Side-chain swaps in a minibinder against profilin

The target was profilin from Mesangiospermae.

Target sequence: MSWQTYVDDHLMCEIEGNHLSAAAIIGQDGSVWAQSATFPQLKPEEVTGIVRDFDEPGTLAPTGLYLGGTKYMVIQGEPGAVIRGKKGPGGVTVKKTTLALLIGIYDEPMTPGQCNMIVERLGDYLVEQGL

Starting binder sequence: MSRLLRILAKGPERFSPRERRFLVRHAAELHAEVAAYARRAIARATPNDRGPIRAMADLLEEYSERVRRGDRKLARKRLRAGWFLLQLVLQYE

Predicted starting complex, target first:
Amino acid sequence: MSWQTYVDDHLMCEIEGNHLSAAAIIGQDGSVWAQSATFPQLKPEEVTGIVRDFDEPGTLAPTGLYLGGTKYMVIQGEPGAVIRGKKGPGGVTVKKTTLALLIGIYDEPMTPGQCNMIVERLGDYLVEQGL
Amino acid sequence: MSRLLRILAKGPERFSPRERRFLVRHAAELHAEVAAYARRAIARATPNDRGPIRAMADLLEEYSERVRRGDRKLARKRLRAGWFLLQLVLQYE
Repeated sequence: MSWQTYVDDHLMCEIEGNHLSAAAIIGQDGSVWAQSATFPQLKPEEVTGIVRDFDEPGTLAPTGLYLGGTKYMVIQGEPGAVIRGKKGPGGVTVKKTTLALLIGIYDEPMTPGQCNMIVERLGDYLVEQGL
Repeated sequence: MSRLLRILAKGPERFSPRERRFLVRHAAELHAEVAAYARRAIARATPNDRGPIRAMADLLEEYSERVRRGDRKLARKRLRAGWFLLQLVLQYE
């Protein structure tokens, strides 16, 4: 099994009839390990900002979470483990693992809870394995 | 490929109880051996896989050291991480 298989089969999978709009697994240095065809190209400073918020929770909230230049309002996450963002009816979940960041982007009809479930259950599994 | 790696390659769902105990008993050697095997495979990997392979090899070397220092919980809990790196690099054989 490859990192691309995790994106294709475990992030871009169907949940209750819905799919994420885009997903990726990113090294914490900003390198793309795997991504859906629809995933935006991230700027280095966007990844650095995410990692900083995981290290010092709350640092993104004043300015927003940016992915490929798109701004998301930071909403309640899990300090050090999950960052969640919202943009209109869509949003994003970012899950930190030992080695990586899992990012899922959704739009309606997918709900925030469905996005969180997909991204966080894979992330929790990887953390349990030490990845 | 060594006996440790041959058993590991079967996957955690296919280990016999005896094989699992053997891998756990030798977990420090196992993780170090997977990391070394993976580093030798990096040049054959696609560019997108080189970073993950390197990061995982570094992590398994850390796990090997922690097991060697007595972390028996880690020895039991990290067999799948070793298997995953091994499977990732075996596709480039």

All structures and binding outcomes here were computed predictions, with no experimental measurement behind them.

Step 1 swapped R78->E in helix 4 of the starting binder, the first reference. The arginine had hydrogen-bonded to the backbone of target E128 and lain against Q129 and G130. Predicted binding worsened sharply, and the swap was dropped. The glutamate only grazed Q129 and G130. It could not donate the hydrogen bond, and its charge was probably unwelcome near E128.

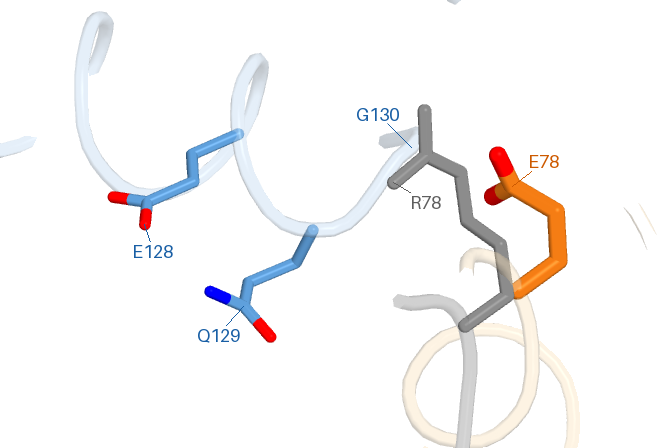
R78->E beside target E128, Q129 and G130, with the old side chain gray, the new one orange and target residues blue. Only one of the repeated predictions is pictured each time, with dashes for its possible hydrogen bonds; the text counts only contacts that most of the models share.

Step 2 combined H26->N in helix 2 with G51->P in helix 3. Neither old residue had steady contact with the target. The predicted outcome was an improvement, and this design became the reference. P51 now rested on target S31, N26 made no steady contact, and binder M56 lost touch with target L131. Proline may have helped by adding contact and stiffening the backbone, though the swaps were not tested separately.

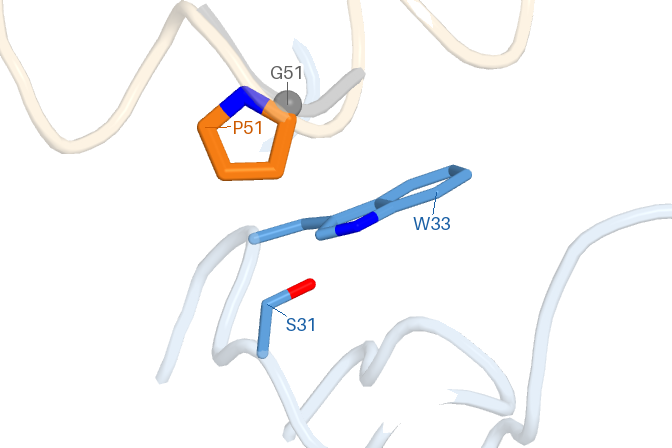
G51->P with target S31 and W33.

Step 3 paired M56->W in helix 3 with L88->Y in helix 4. The methionine had touched target W3, and the leucine S2. The binder was now predicted to bind far less readily, and the reference stood. W56 reached target W3, L99 and L131, and Y88 reached M1, S2 and W3, but binder R78 and R80 lost their hydrogen bonds to target E128 and Y125. The larger rings may have nudged helix 4 out of position.

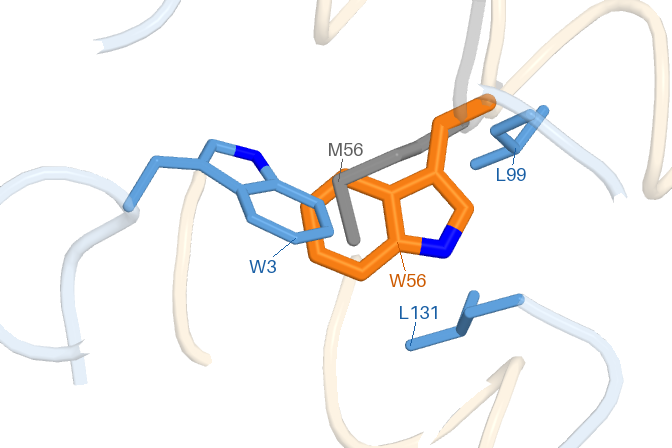
M56->W with target W3, L99 and L131.

Step 4 made A81->L and Q87->R in helix 4. The alanine had sat against target L131, while the glutamine only brushed M1. Modelled binding worsened greatly, and neither swap was kept. The new residues had the same partners, but binder F84 and L88 left target S2, and binder R80 lost its hydrogen bond to Y125. Crowding by the leucine was plausible, although the arginine could have contributed.

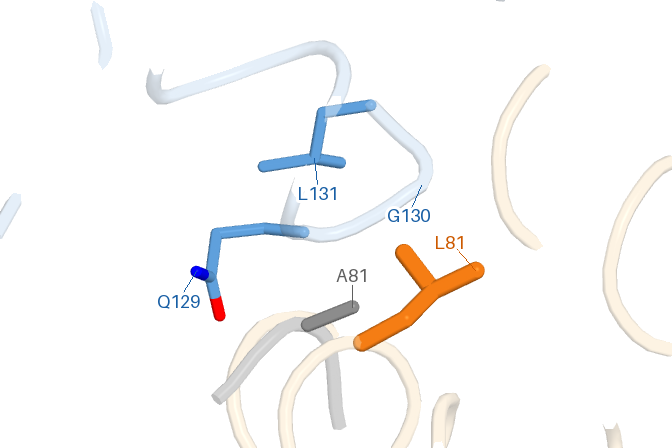
A81->L with target Q129, G130 and L131.

Step 5 introduced P52->A in helix 3 and Q91->R in helix 4. The proline had lain against target W3 and W33, and the glutamine had no steady partner. The computed result was a gain in target engagement, and both swaps entered the reference. A52 touched only W33, and R91 just grazed target S2. These contacts did not explain the gain or show which swap produced it.

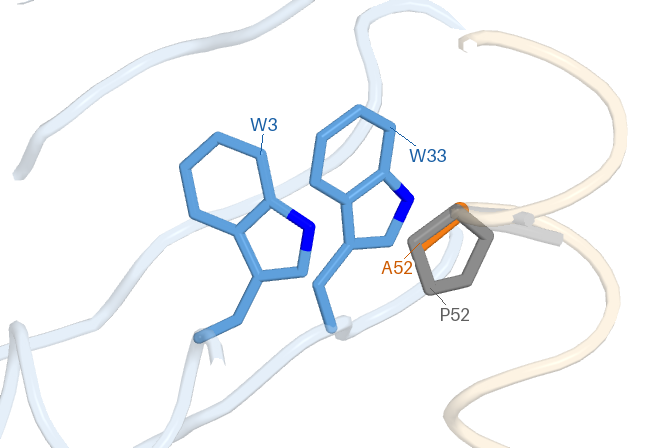
P52->A with target W3 and W33.

Step 6 tried A81->D alone, at the alanine resting on target L131. The binder was expected to bind much less readily, and the swap was discarded. The variant could not be placed on the target with confidence, so no new contacts could be assigned. Pressing a carboxylate against a leucine would probably strip it of water without supplying a polar partner.

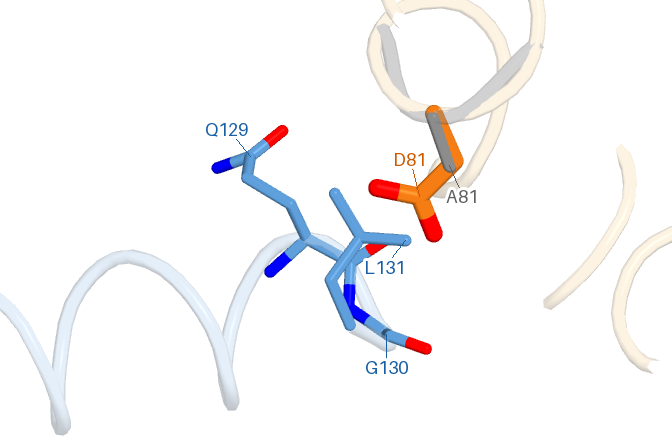
A81->D laid onto the earlier design's pose, with target Q129, G130 and L131.

Step 7 swapped L88->H, where the leucine had touched target S2. Predicted binding worsened, and leucine stayed. The histidine hydrogen-bonded to the backbone of target M1 and touched S2 and W3. However, binder F84 lost M1 and S2, and binder R78 lost its bond to target E128. The new hydrogen bond seemed to come at the expense of the fit along the rest of helix 4.

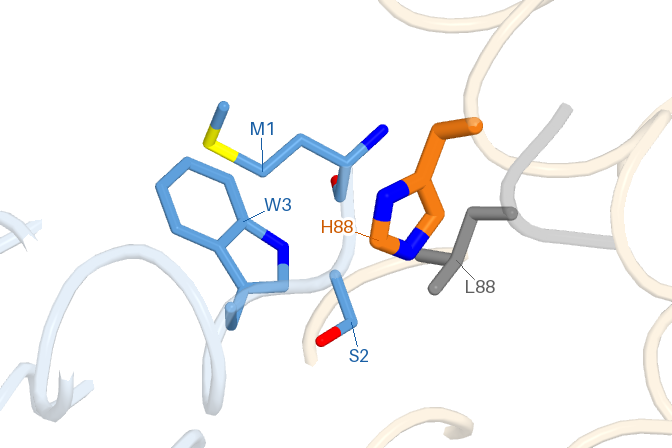
L88->H with target M1, S2 and W3.

Step 8 made P51->D and L59->Y in helix 3. The proline had met target S31, and the leucine T98 and L99. The modelled outcome was a large loss, leaving the reference unchanged. Both new residues kept those partners, but binder Y63 lost its hydrogen bond and packing with target G130, and binder R78 its bond to E128. The bulkier tyrosine may have displaced Y63, a helical turn away, though the aspartate's share was unknown.

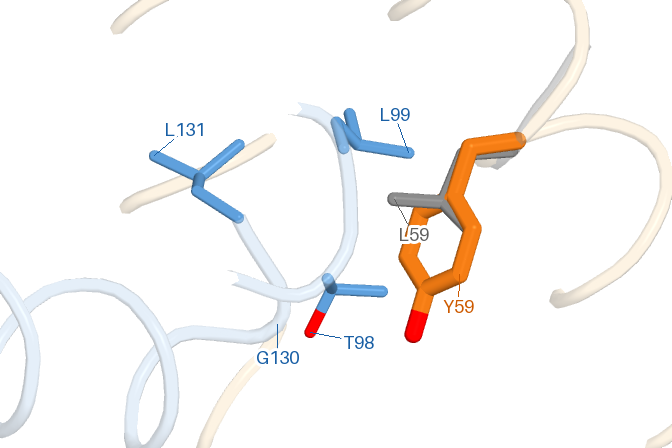
L59->Y with target T98, L99, G130 and L131.

Step 9 tried L88->M, again replacing the leucine beside target S2. The binder was predicted to bind about as before, and the reference kept leucine. Methionine leaned on target W3 instead of S2. A flexible, nonpolar side chain of similar size apparently fitted without disturbing its neighbours.

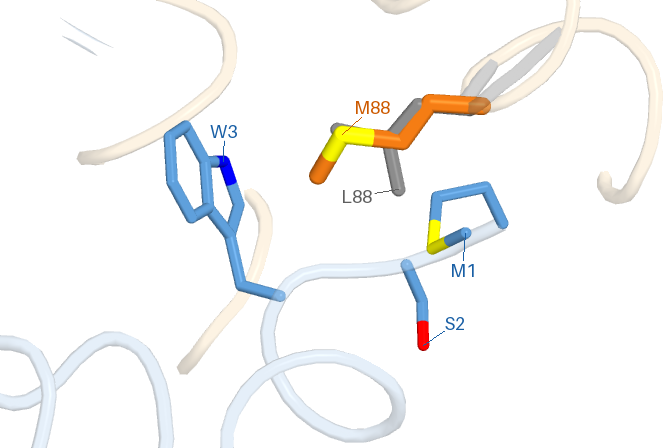
L88->M with target M1, S2 and W3.

Step 10 put L88->P at the same contact with target S2. Computed binding worsened steeply, and the swap was dropped. Proline had no steady partner. Binder R80 and F84 gained contacts around target Q129, but binder Y63, R78 and A81 lost interactions with G130, E128 and L131, respectively. Lacking a backbone amide hydrogen, proline probably distorted helix 4.

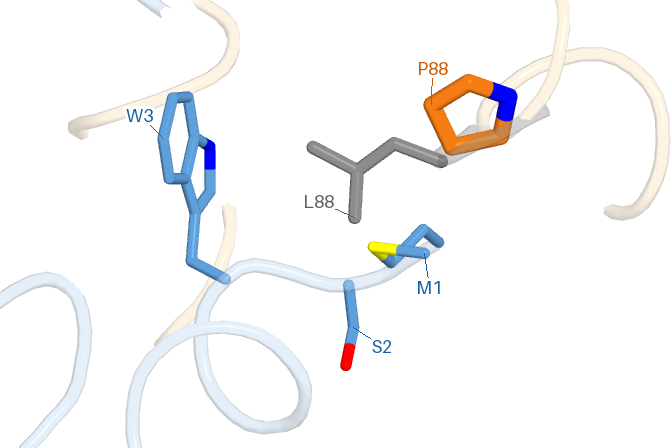
L88->P with target M1, S2 and W3.

Step 11 combined Y63->K in helix 3 with L88->T. The tyrosine had lain against target G130 and hydrogen-bonded to its backbone, and the leucine had touched S2. The predicted effect on engagement was a heavy loss, and neither swap was retained. Neither new residue held a steady contact, and binder R78 let go of target E128 and Q129. Losing support at both ends of the interface was the likely cause.

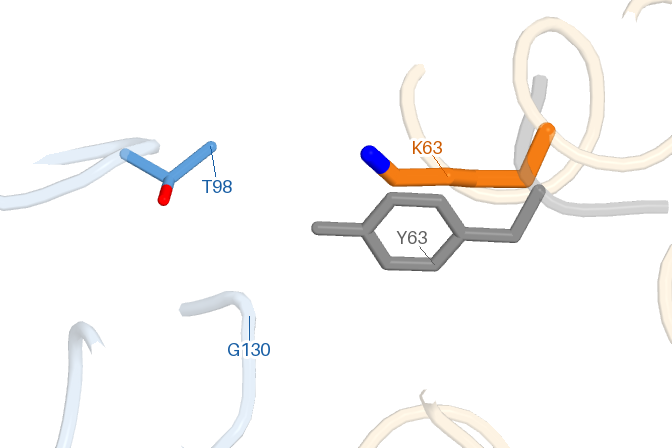
Y63->K with target T98 and G130.

Step 12 paired A81->L with F84->Y in helix 4. Both old residues had touched target L131, and the phenylalanine also M1, S2, W3 and Y6. The binder was expected to bind far less readily, and the reference stood. No reliable bound arrangement emerged. Both designs carrying L81 had now fared badly, which suggested limited room beside L131, although that swap was never isolated and the added hydroxyl could also have mattered.

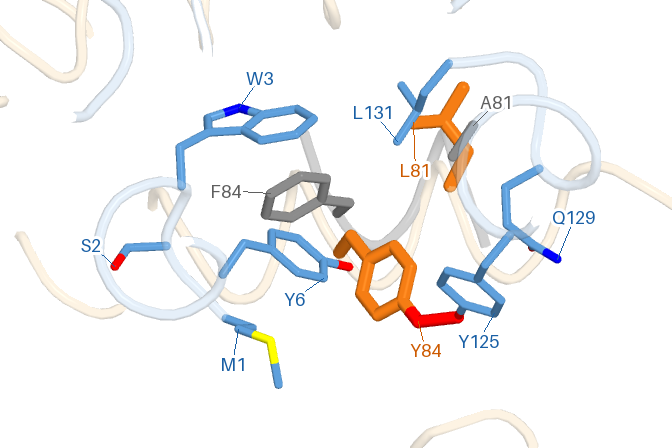
F84->Y and A81->L with target M1, S2, W3, Y6, Y125, Q129 and L131.

Step 13 swapped R78->Y, replacing the arginine that bonded to the backbone of target E128 and touched Q129 and G130. Predicted binding held, and arginine remained in the reference. Tyrosine covered Q129 and G130 without the hydrogen bond. Its broad ring may have compensated, implying that neither that bond nor a positive charge was essential.

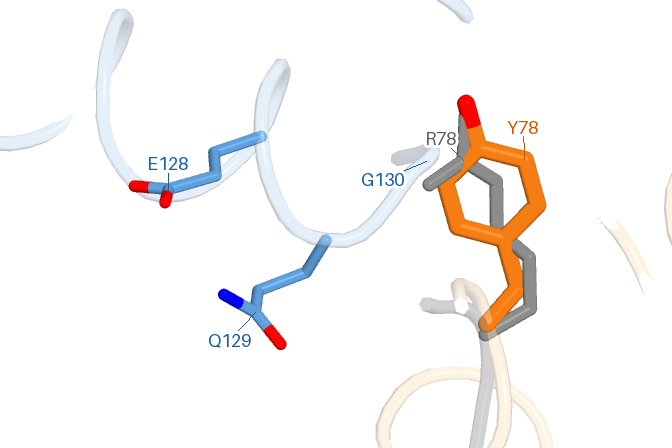
R78->Y with target E128, Q129 and G130.

Step 14 tried R78->K at the same arginine, which spanned target E128 to G130. The computed outcome was a loss, and the swap was set aside. Lysine touched only G130. Since it preserved the charge yet did worse than tyrosine, coverage of Q129 and G130 together seemed more important than charge alone.

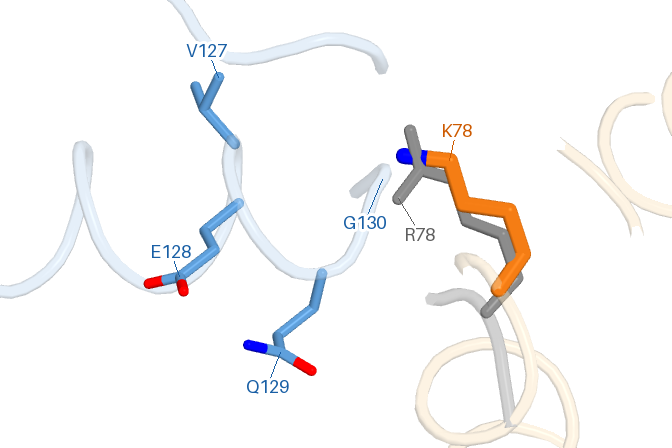
R78->K with target V127, E128, Q129 and G130.

Step 15 combined R78->K with F84->Q. The arginine had spanned target E128 to G130, and the phenylalanine had met M1, S2, W3, Y6 and L131. The binder was modelled as binding much less readily, and both swaps were dropped. Lysine made the E128 backbone bond this time but still missed Q129. Glutamine hydrogen-bonded to Y6 and otherwise touched only L131. The loss exceeded that from lysine alone, suggesting that a polar group suited this largely nonpolar patch poorly.

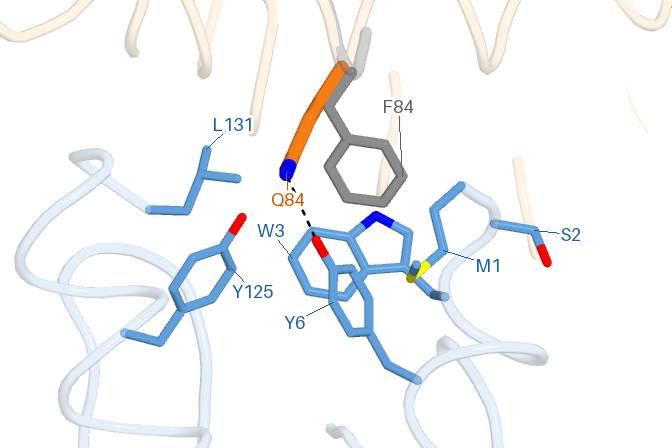
F84->Q with target M1, S2, W3, Y6, Y125 and L131.

Step 16 made A52->N and R91->E. The alanine had rested on target W33, and the arginine had skimmed S2. Predicted binding worsened markedly, and the reference was kept. Asparagine touched target W3 and W33 and hydrogen-bonded to W3, while glutamate had no steady contact and binder L88 lost S2. Partly burying an amide between tryptophans, or reversing the charge at position 91, could have outweighed the new bond.

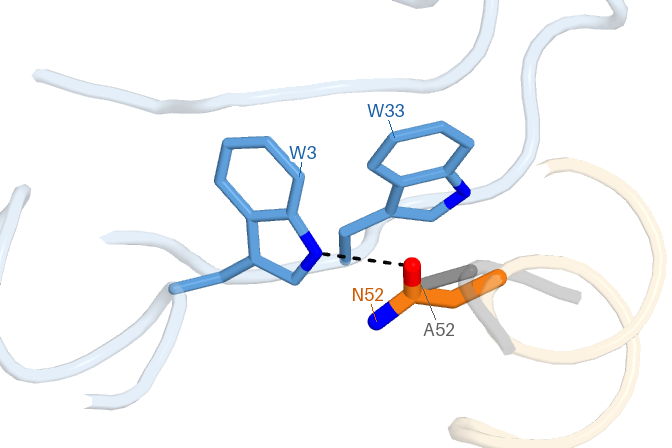
A52->N with target W3 and W33.

Step 17 paired K77->A with R78->L in helix 4. The lysine had lightly brushed target E128 and Q129, and the arginine had bonded to E128 and covered Q129 and G130. The modelled result for engagement was a large loss, and neither swap was carried forward. The binder's placement was too uncertain to read contacts from. Removing both positive charges near E128, along with arginine's reach, may have been responsible.

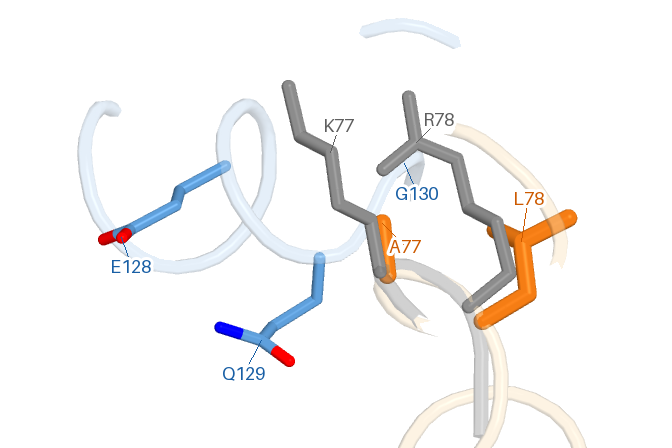
R78->L and K77->A laid onto the earlier design's pose, with target E128, Q129 and G130.

Step 18 swapped V89->A in helix 4, where the valine had no steady target contact. The binder was now predicted to bind more readily, and it became the reference. Alanine made no steady contact either, but binder N48 gained target V32 and W33, and binder W83 gained M1. The effect appeared indirect, perhaps because a smaller side chain let the helices settle differently against the target.

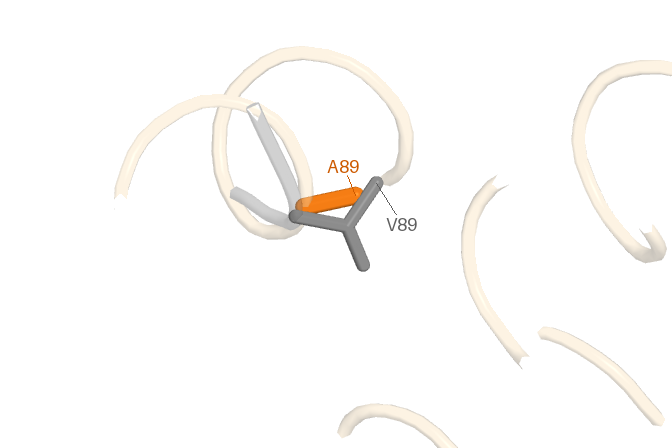
V89->A, with no target residue close enough to be drawn.

Step 19 tried F84->I, replacing the ring that touched target M1, S2, W3, Y6 and L131. Computed binding held about level, and the reference kept phenylalanine. Isoleucine touched only L131, while binder A55 lost target W33 and binder W83 lost M1. The thinner contacts did not explain the unchanged result, though comparison with glutamine hinted that nonpolar character mattered more than the ring.

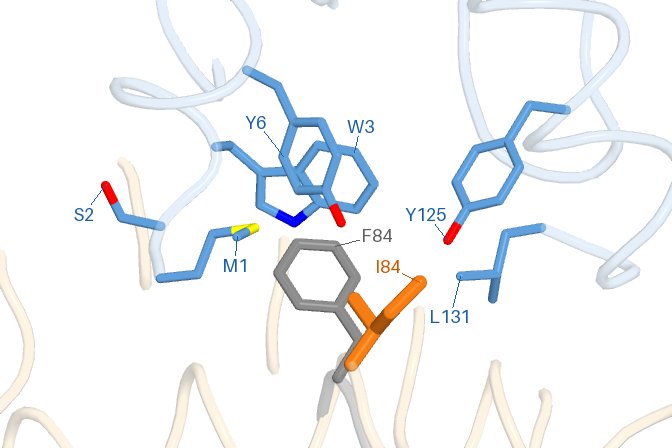
F84->I with target M1, S2, W3, Y6, Y125 and L131.

The best design overall was the reference from step 18, carrying H26->N, G51->P, P52->A, V89->A and Q91->R. Its predicted binding was far better than that of the starting binder, and its interface was modelled with confidence.

Final binder sequence: MSRLLRILAKGPERFSPRERRFLVRNAAELHAEVAAYARRAIARATPNDRPAIRAMADLLEEYSERVRRGDRKLARKRLRAGWFLLQLALRYE

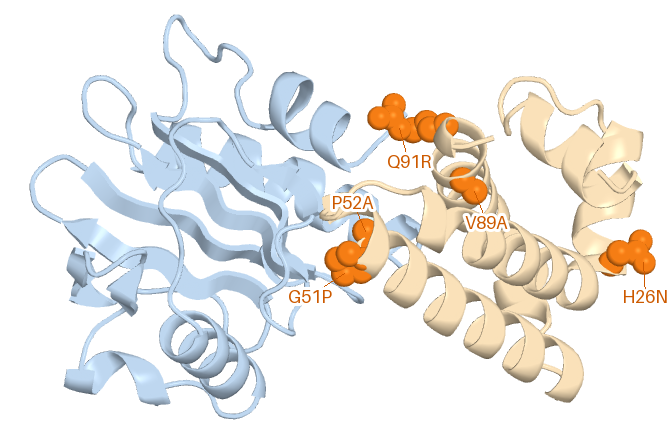
The whole final complex, with the target pale blue, the binder pale orange and side chains that differ from the start as orange spheres.

The predictions favored a binder that laid helices 3 and 4 across the target's two chain ends and the adjoining surface around W33 and L99. On helix 3, this meant proline at 51 against target S31, alanines at 52 and 55 against W33, and N48 beside V32 and W33. Medium-sized nonpolar residues at 56 and 59 covered target W3, T98, L99 and L131, and tyrosine at 63 reached the backbone of G130. Every swap on this helix came paired with another, so these preferences remained tentative.

On helix 4, the predictions favored arginine or tyrosine at 78 to cover target Q129 and G130, and a small alanine at 81 against L131. Position 84 suited a nonpolar residue, phenylalanine or isoleucine, and position 88 suited leucine or methionine beside target S2 and W3. Away from direct contact, alanine was preferred to valine at 89.

The predictions disfavored acidic residues at 78 and 81, lysine at 78, and histidine or proline at 88. On the weaker evidence of paired swaps, they also argued against extra bulk at 56, 59 and 81 and polar amides at 52 and 84. A new hydrogen bond or a broader local contact was not enough to improve predicted binding when the existing fit loosened elsewhere.